The target is (4S)-4-hydroxy-5-phosphonooxypentane-2,3-dione isomerase from Alphaproteobacteria.

Target sequence: MLIQMVNIKVKEGHAAEFLEAFRINYEGTRSEPGNLRFDVLRDPQDENTFLIYEVFRSAEALEDHRRTEHYKECVRIIDPILAGPRTKVYYNAEMADFL

Starting minibinder: GLPPQSPGQQEIVVDMLRAALRRAAREASPDGRRVSDAAVRQAVEDFFRDSLDPREQLAIEAVARERLGTSDPVEFARVLAREQGIEVTN

Structure prediction before any mutation:
Amino acid sequence: MLIQMVNIKVKEGHAAEFLEAFRINYEGTRSEPGNLRFDVLRDPQDENTFLIYEVFRSAEALEDHRRTEHYKECVRIIDPILAGPRTKVYYNAEMADFL
Amino acid sequence: GLPPQSPGQQEIVVDMLRAALRRAAREASPDGRRVSDAAVRQAVEDFFRDSLDPREQLAIEAVARERLGTSDPVEFARVLAREQGIEVTN
Repeated sequence: MLIQMVNIKVKEGHAAEFLEAFRINYEGTRSEPGNLRFDVLRDPQDENTFLIYEVFRSAEALEDHRRTEHYKECVRIIDPILAGPRTKVYYNAEMADFL
Repeated sequence: GLPPQSPGQQEIVVDMLRAALRRAAREASPDGRRVSDAAVRQAVEDFFRDSLDPREQLAIEAVARERLGTSDPVEFARVLAREQGIEVTN
């Protein structure tokens, strides 16, 4: 089980473009057999700041995800509109609905 | 600058690199027990390119320095592959 929280900030004026790219990535990711959760969350006090809550069955499942066309296309679209590098924090699941 | 990832976070990044190496070996050989040196180099390059979090490369380099006395991520990846029973060939 691999849990990552991905923090993303986009350049002002680009939140709609970000969300469209992530809608496509979300739909593709939720069809992956190794994906257990893929939530796109937005900071209520900063419309350009997002948290992606991701759960994969394993590190291998996350590696599979990184090789998909929907992941690669999303990265291609969002890279030029990032306000800074994305950051990732990993967690262990102690108690969770997807266990 | 951001502070470095904790040792616990760095170990998770190392585990992800281990998984990338197992994939490279499975793609290179039927039993997943052999991989060329060139394929190891490519797997490391792809791993860092696909991350987009610069701290993940720094994490690999930091662990490599601590364990091997070198920050070379490809040398570290060869060690990680061999620890998993994967033969790295020329």

All structures and binding outcomes here are computed predictions, not measurements.

## Mutant 1

Problem: In the binder's first helix, Met16 touches target Leu2, Ala59, Leu62 and Tyr90, while Ala19 touches target Ala59 and Glu60. Could Met16 to Tyr with Ala19 to Met boost affinity?

Solution: No, predicted binding falls sharply, and the starting design remains the current lead. The mutant cannot be placed reliably on the target. Either larger side chain might crowd the interface.

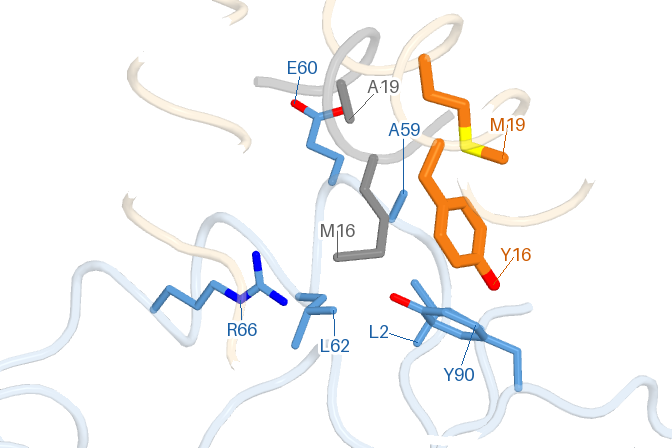
Met16 to Tyr and Ala19 to Met near target Ala59, Leu62 and Tyr90, with old side chains gray, new ones orange and target residues blue. These views use one predicted model apiece and draw its polar contacts as dashes; the text goes by what most predictions agree on, which may be fewer bonds.

## Mutant 2

Problem: Binder Arg22, in helix 1, forms a salt bridge with target Glu60. Does Arg22 to Asn make a stronger or weaker binder?

Solution: Neither; predicted binding is equivalent. The bridge disappears, but binder Arg26 also pairs with Glu60 and may suffice.

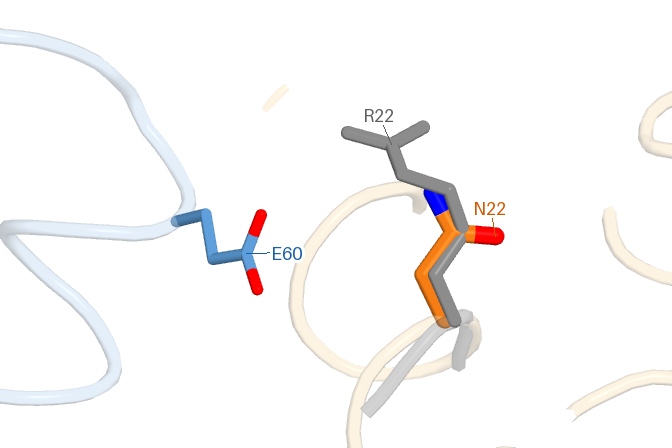
Arg22 to Asn near target Glu60.

## Mutant 3

Problem: Beside Arg22, binder Arg23 contacts target Glu60, Asp64 and the like-charged Arg67. Should I prioritize Arg22 to Met with Arg23 to Lys?

Solution: There is no particular reason to; modelled binding is unchanged. Met22 makes no lasting contact, but Lys23 bridges target Glu60 and Asp64, perhaps compensating.

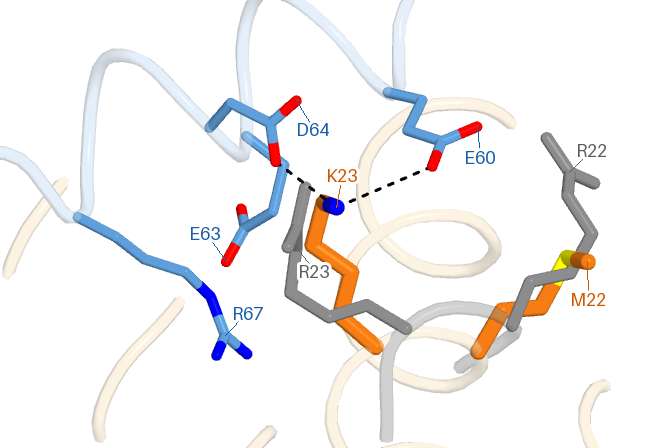
Arg22 to Met and Arg23 to Lys near target Glu60, Asp64 and Arg67.

## Mutant 4

Problem: Leu52, in a binder loop, rests against target Val75 and Arg86. Classify Leu52 to Trp as affinity-enhancing, affinity-reducing or neutral.

Solution: Neutral, by prediction. Tryptophan additionally reaches target Asp79 and makes a backbone hydrogen bond to Arg86, but extra contact here apparently adds little.

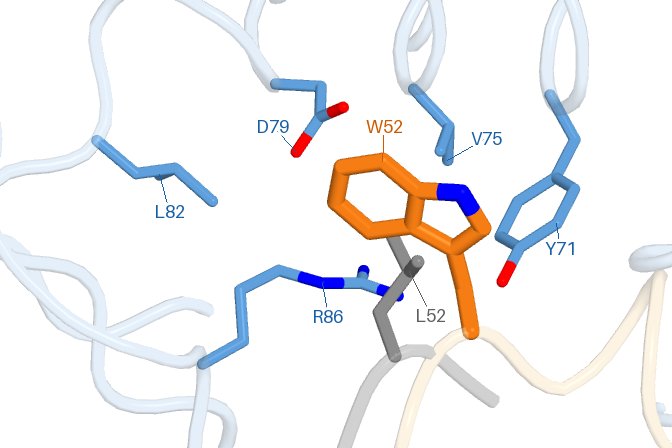
Leu52 to Trp near target Val75, Asp79 and Arg86.

## Mutant 5

Problem: Binder Gln9, in helix 1, touches target Tyr90 and hydrogen-bonds to its backbone. What does Gln9 to Phe do to binding?

Solution: Nothing notable; predicted binding holds steady. The hydrogen bond goes and binder Met16 shifts its contacts, but the new ring against Tyr90 may offset this.

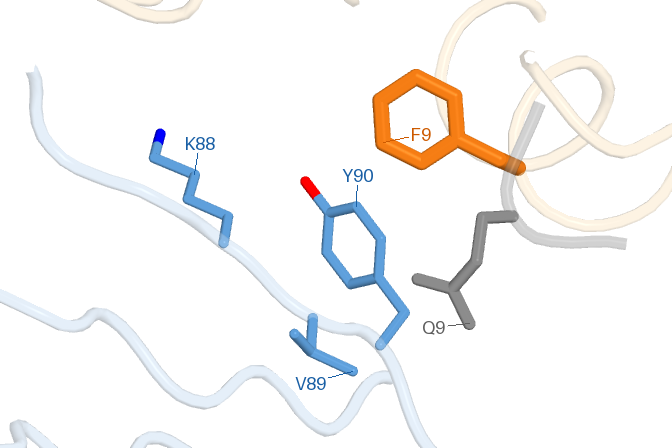
Gln9 to Phe near target Val89 and Tyr90.

## Mutant 6

Problem: Binder Val13, in helix 1, only grazes target Tyr90. Is Val13 to Lys affinity-enhancing, affinity-reducing or affinity-neutral?

Solution: Affinity-neutral, as modelled. Lysine lies against Tyr90, but binder Arg55 and Glu56 lose hydrogen bonds to the target, so gains and losses may cancel.

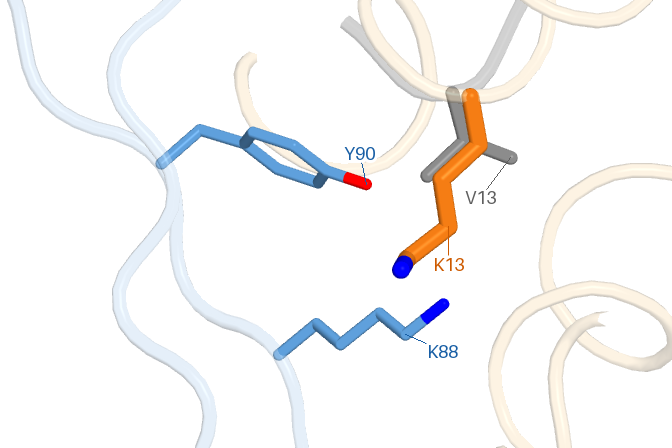
Val13 to Lys near target Lys88 and Tyr90.

## Mutant 7

Problem: Binder Pro54, in helix 3, sits against target Pro85. Could Pro54 to Tyr boost affinity?

Solution: No, binding is expected to stay level. Tyrosine finds no stable partner, suggesting that the proline contact is dispensable.

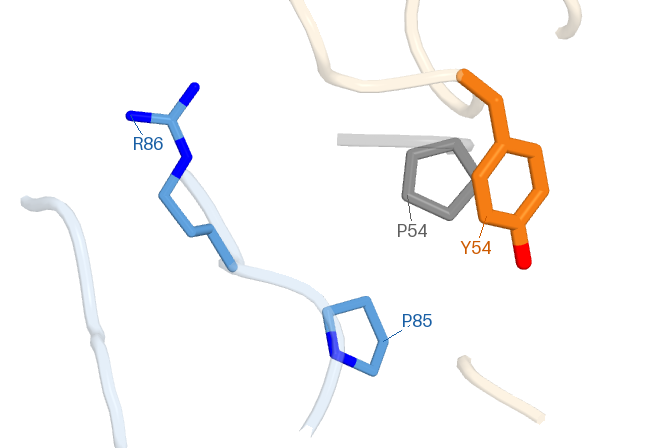
Pro54 to Tyr near target Pro85 and Arg86.

## Mutant 8

Problem: Binder Arg23 pairs with target Asp64 but lies near positive Arg67. Does Arg23 to Trp give a stronger or weaker binder?

Solution: Neither; it is predicted to bind equivalently. Tryptophan touches target Glu63 and Arg67 and hydrogen-bonds to Asp64. Relief from repulsion may balance the lost salt bridge.

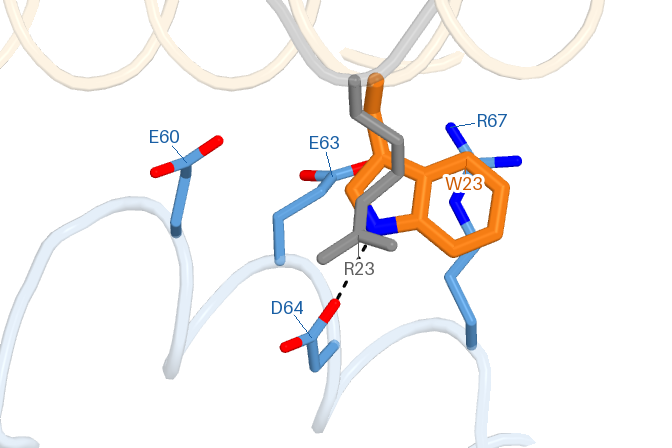
Arg23 to Trp near target Glu63, Asp64 and Arg67.

## Mutant 9

Problem: The binder's loop residue Leu52 still contacts target Val75 and Arg86. Should I prioritize Leu52 to Gly?

Solution: Yes; predicted binding rises, and this mutant becomes the current lead. Glycine only brushes Arg86, so contacts do not explain the gain. Its flexible backbone may let the loop settle with less strain.

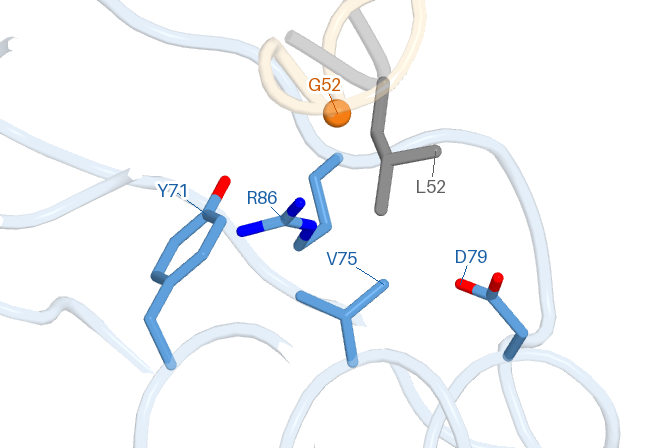
Leu52 to Gly near target Val75 and Arg86.

## Mutant 10

Problem: In the current lead, Ile12 of helix 1 touches target Leu2 and Tyr90. Classify Ile12 to Val as enhancing, reducing or neutral for affinity.

Solution: Neutral, by prediction. The shorter valine loses target Leu2 but keeps Tyr90, which seems sufficient.

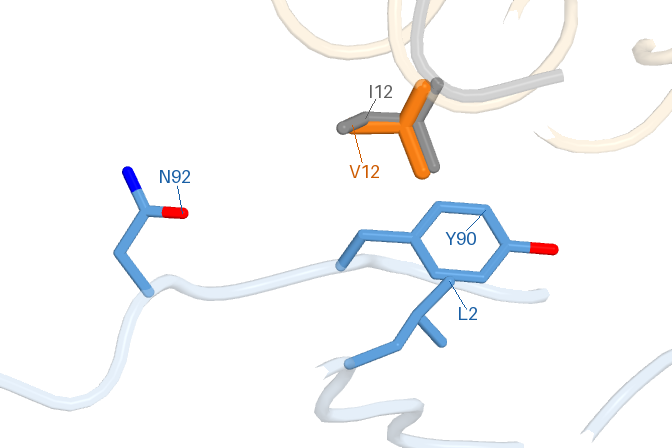
Ile12 to Val near target Leu2 and Tyr90.

## Mutant 11

Problem: Binder Arg55, in helix 3, hydrogen-bonds to the backbone of target Lys88. What does Arg55 to His do to binding?

Solution: Computed binding holds steady. Histidine merely skims target Thr87, while a new backbone hydrogen bond from binder Ser51 to target Arg86 may compensate.

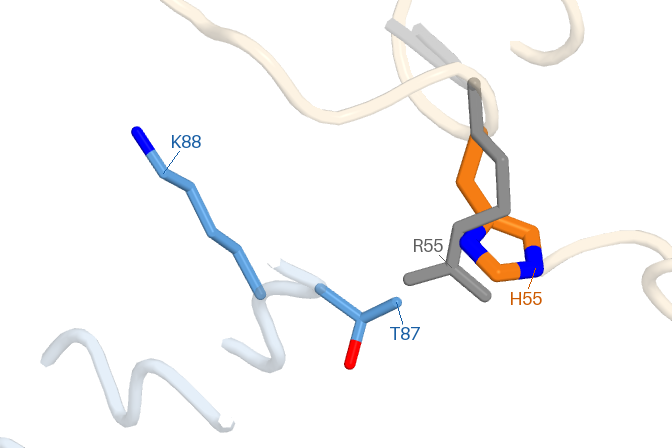
Arg55 to His near target Thr87 and Lys88.

## Mutant 12

Problem: Binder Met16 now touches target Leu62, Arg66 and Tyr90. Is Met16 to Leu affinity-enhancing, affinity-reducing or affinity-neutral?

Solution: Affinity-enhancing, as modelled, so Leu16 joins Gly52 in the current lead. Leucine nestles among target Ala59, Leu62, Glu63 and Tyr90. Its branched, less flexible side chain probably fits this largely hydrophobic patch better.

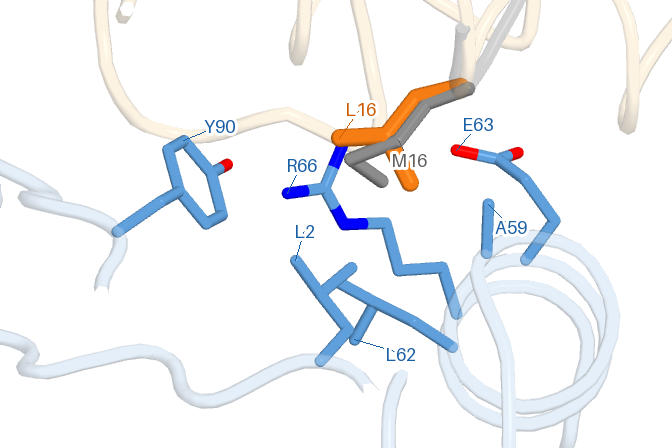
Met16 to Leu near target Ala59, Leu62, Glu63 and Tyr90.

## Mutant 13

Problem: Binder Gln9 still hydrogen-bonds to the backbone of target Tyr90. With Leu16 and Gly52 present, could Gln9 to Phe boost affinity?

Solution: No, it is predicted to reduce binding. Phenylalanine again touches Tyr90 without the hydrogen bond, and binder Leu16 loses its own Tyr90 contact. That disturbance may cost more now, making a previously neutral edit unfavorable.

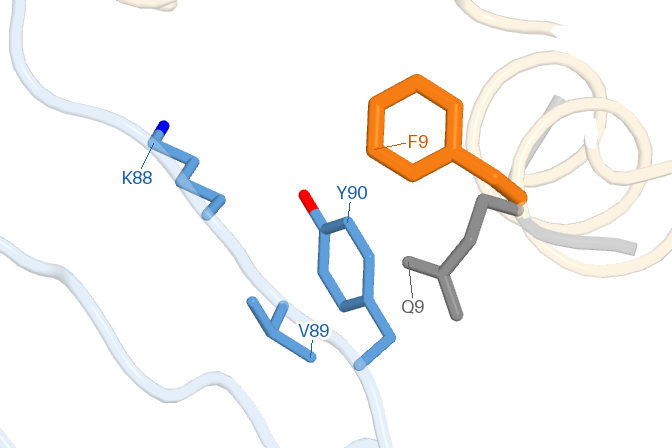
Gln9 to Phe near target Lys88, Val89 and Tyr90.

## Mutant 14

Problem: The binder's loop residue Asp53 touches target Thr87 and Lys88, hydrogen-bonding to the latter's backbone. Does Asp53 to Thr make a stronger or weaker binder?

Solution: A much weaker one, by prediction. Threonine bonds to the backbone of target Arg86 instead, and binder Arg55 also loses its bond to Lys88. Aspartate probably anchors the loop against this target strand.

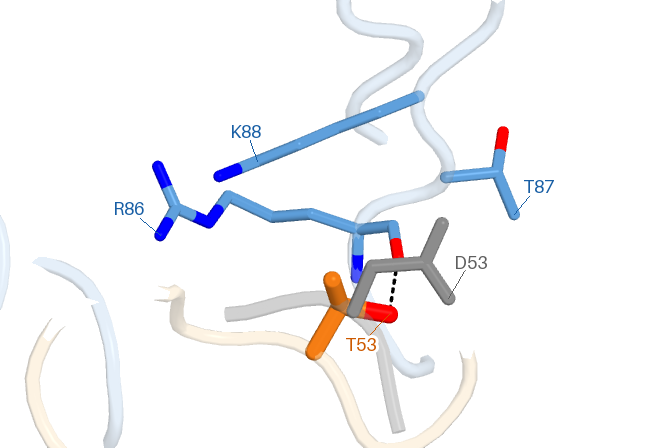
Asp53 to Thr near target Arg86, Thr87 and Lys88.

## Mutant 15

Problem: Binder Leu16 sits by target Leu62 and Tyr90, and binder Pro54 by target Pro85. Should I prioritize Leu16 to Glu with Pro54 to Val?

Solution: No; predicted binding falls steeply. Glu16 gains a salt bridge with target Arg66 and a hydrogen bond to Tyr90, while Val54 hardly reaches Pro85. Since position 54 tolerates tyrosine, burying a charge at 16 is the likelier cause, though neither edit is tested alone.

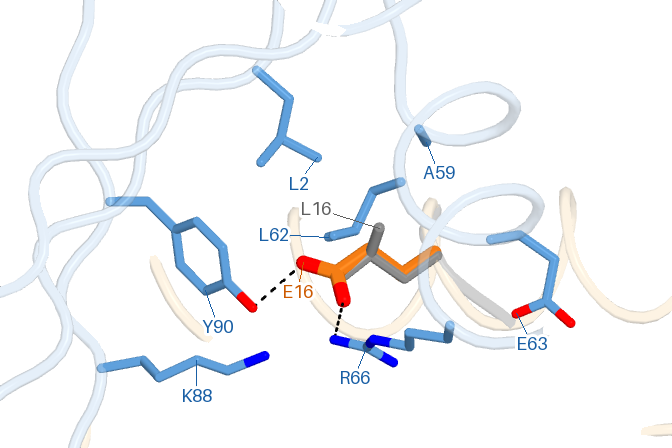
Leu16 to Glu near target Leu62, Arg66 and Tyr90.

## Mutant 16

Problem: Binder Glu27, in helix 1, now only grazes target Arg67. Binder Asp50, in helix 2, hydrogen-bonds through its backbone to target Tyr71. Classify Glu27 to Lys with Asp50 to Tyr as enhancing, reducing or neutral for affinity.

Solution: Predicted affinity is enhanced, and both edits enter the current lead. Lys27 has no lasting partner, while Tyr50 keeps the backbone bond and lies against target Arg67 and Lys72. A ring against those long side chains plausibly helps, but neither edit can be credited alone.

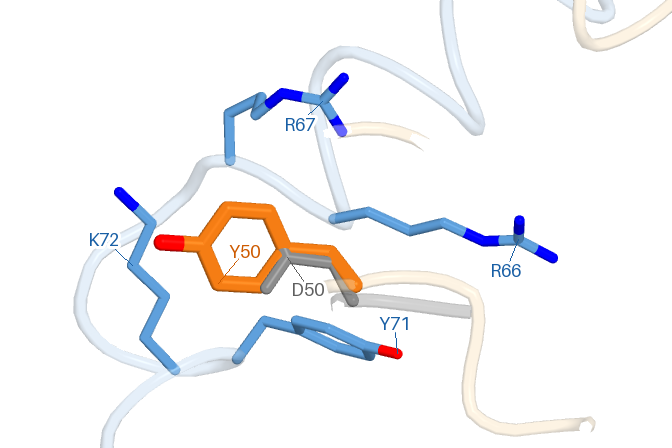
Asp50 to Tyr near target Arg67, Tyr71 and Lys72.

## Mutant 17

Problem: Binder Phe47, in helix 2, leans on target Glu63. What does Phe47 to Arg do to binding?

Solution: It weakens predicted binding. Arginine forms a salt bridge with Glu63 but approaches target Arg66, where repulsion may outweigh the gain.

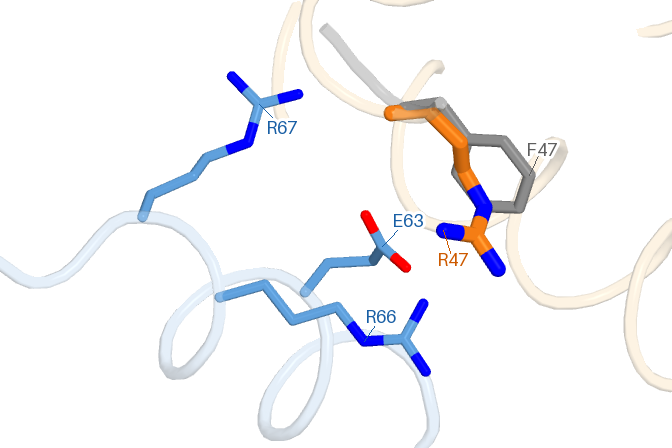
Phe47 to Arg near target Glu63 and Arg66.

## Mutant 18

Problem: Binder Ala28, in helix 1, has no consistent target contact. Is Ala28 to Gln affinity-enhancing, affinity-reducing or affinity-neutral?

Solution: Affinity-neutral, as computed. Glutamine finds no partner either, probably because the target is out of reach.

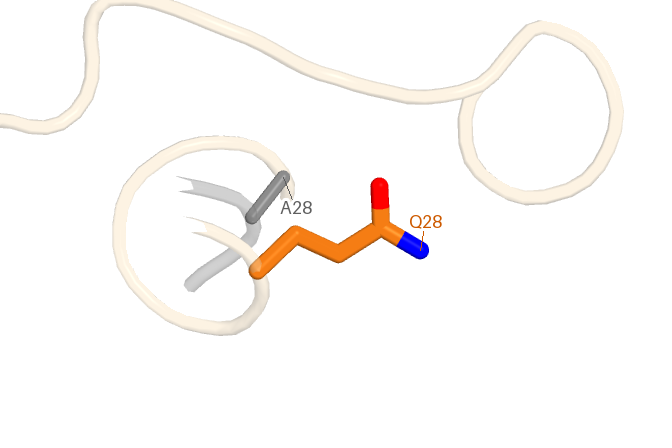
Ala28 to Gln, with no target residue close enough to draw.

## Mutant 19

Problem: Binder Ser51, in helix 2, hydrogen-bonds through its backbone to target Lys88, and binder Asp53 contacts target Thr87 and Lys88. Could Ser51 to Trp with Asp53 to Glu boost affinity?

Solution: No, predicted binding drops greatly. Both positions keep their bonds to Lys88, and Trp51 reaches target Arg66, but Glu53 and binder Arg55 lose touch with Thr87. Tryptophan's bulk, glutamate's extra length or both may displace the loop.

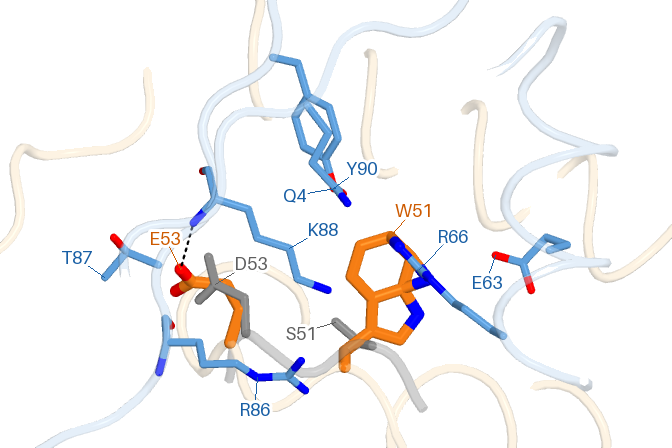
Ser51 to Trp and Asp53 to Glu near target Arg66, Thr87 and Lys88.

## What this target wants

Mutant 16 ranks best overall, with far better predicted binding than the start. It carries Met16 to Leu, Glu27 to Lys, Asp50 to Tyr and Leu52 to Gly.

Final sequence: GLPPQSPGQQEIVVDLLRAALRRAARKASPDGRRVSDAAVRQAVEDFFRYSGDPREQLAIEAVARERLGTSDPVEFARVLAREQGIEVTN

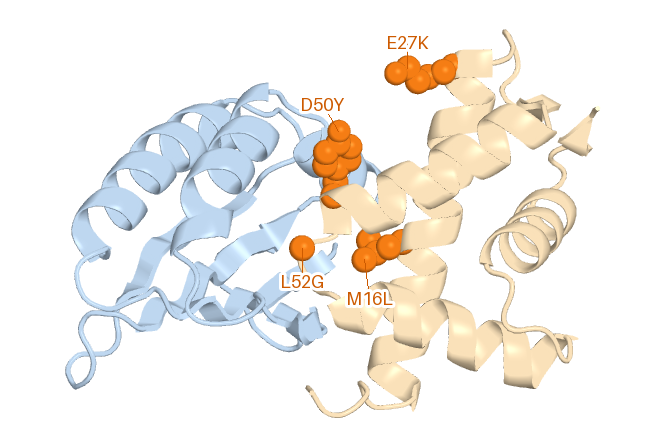
The final complex, with the target pale blue, the binder pale orange and side chains that differ from the start as orange spheres.

On binder helix 1, the predictions favor hydrophobic leucine at 16 against target Ala59, Leu62 and Tyr90, with glutamine at 9 bonding to the Tyr90 backbone. In the binder loop, they favor flexible glycine at 52 and short, acidic aspartate at 53 against target Thr87 and Lys88. On helix 2, they favor aromatic Phe47 and Tyr50, the latter tested only alongside Lys27.

Binder arginines 22, 23 and 26 complement target Glu60 and Asp64, although 22 and 23 tolerate replacement. The single edits at binder positions 12, 13, 28, 54 and 55 change predicted binding little.

The predictions argue against replacing binder Asp53 or placing positive charge at 47, beside target Arg66. Less certainly, because the edits come in pairs, they also disfavor charge or a large ring at 16 and added bulk at 19 or 51.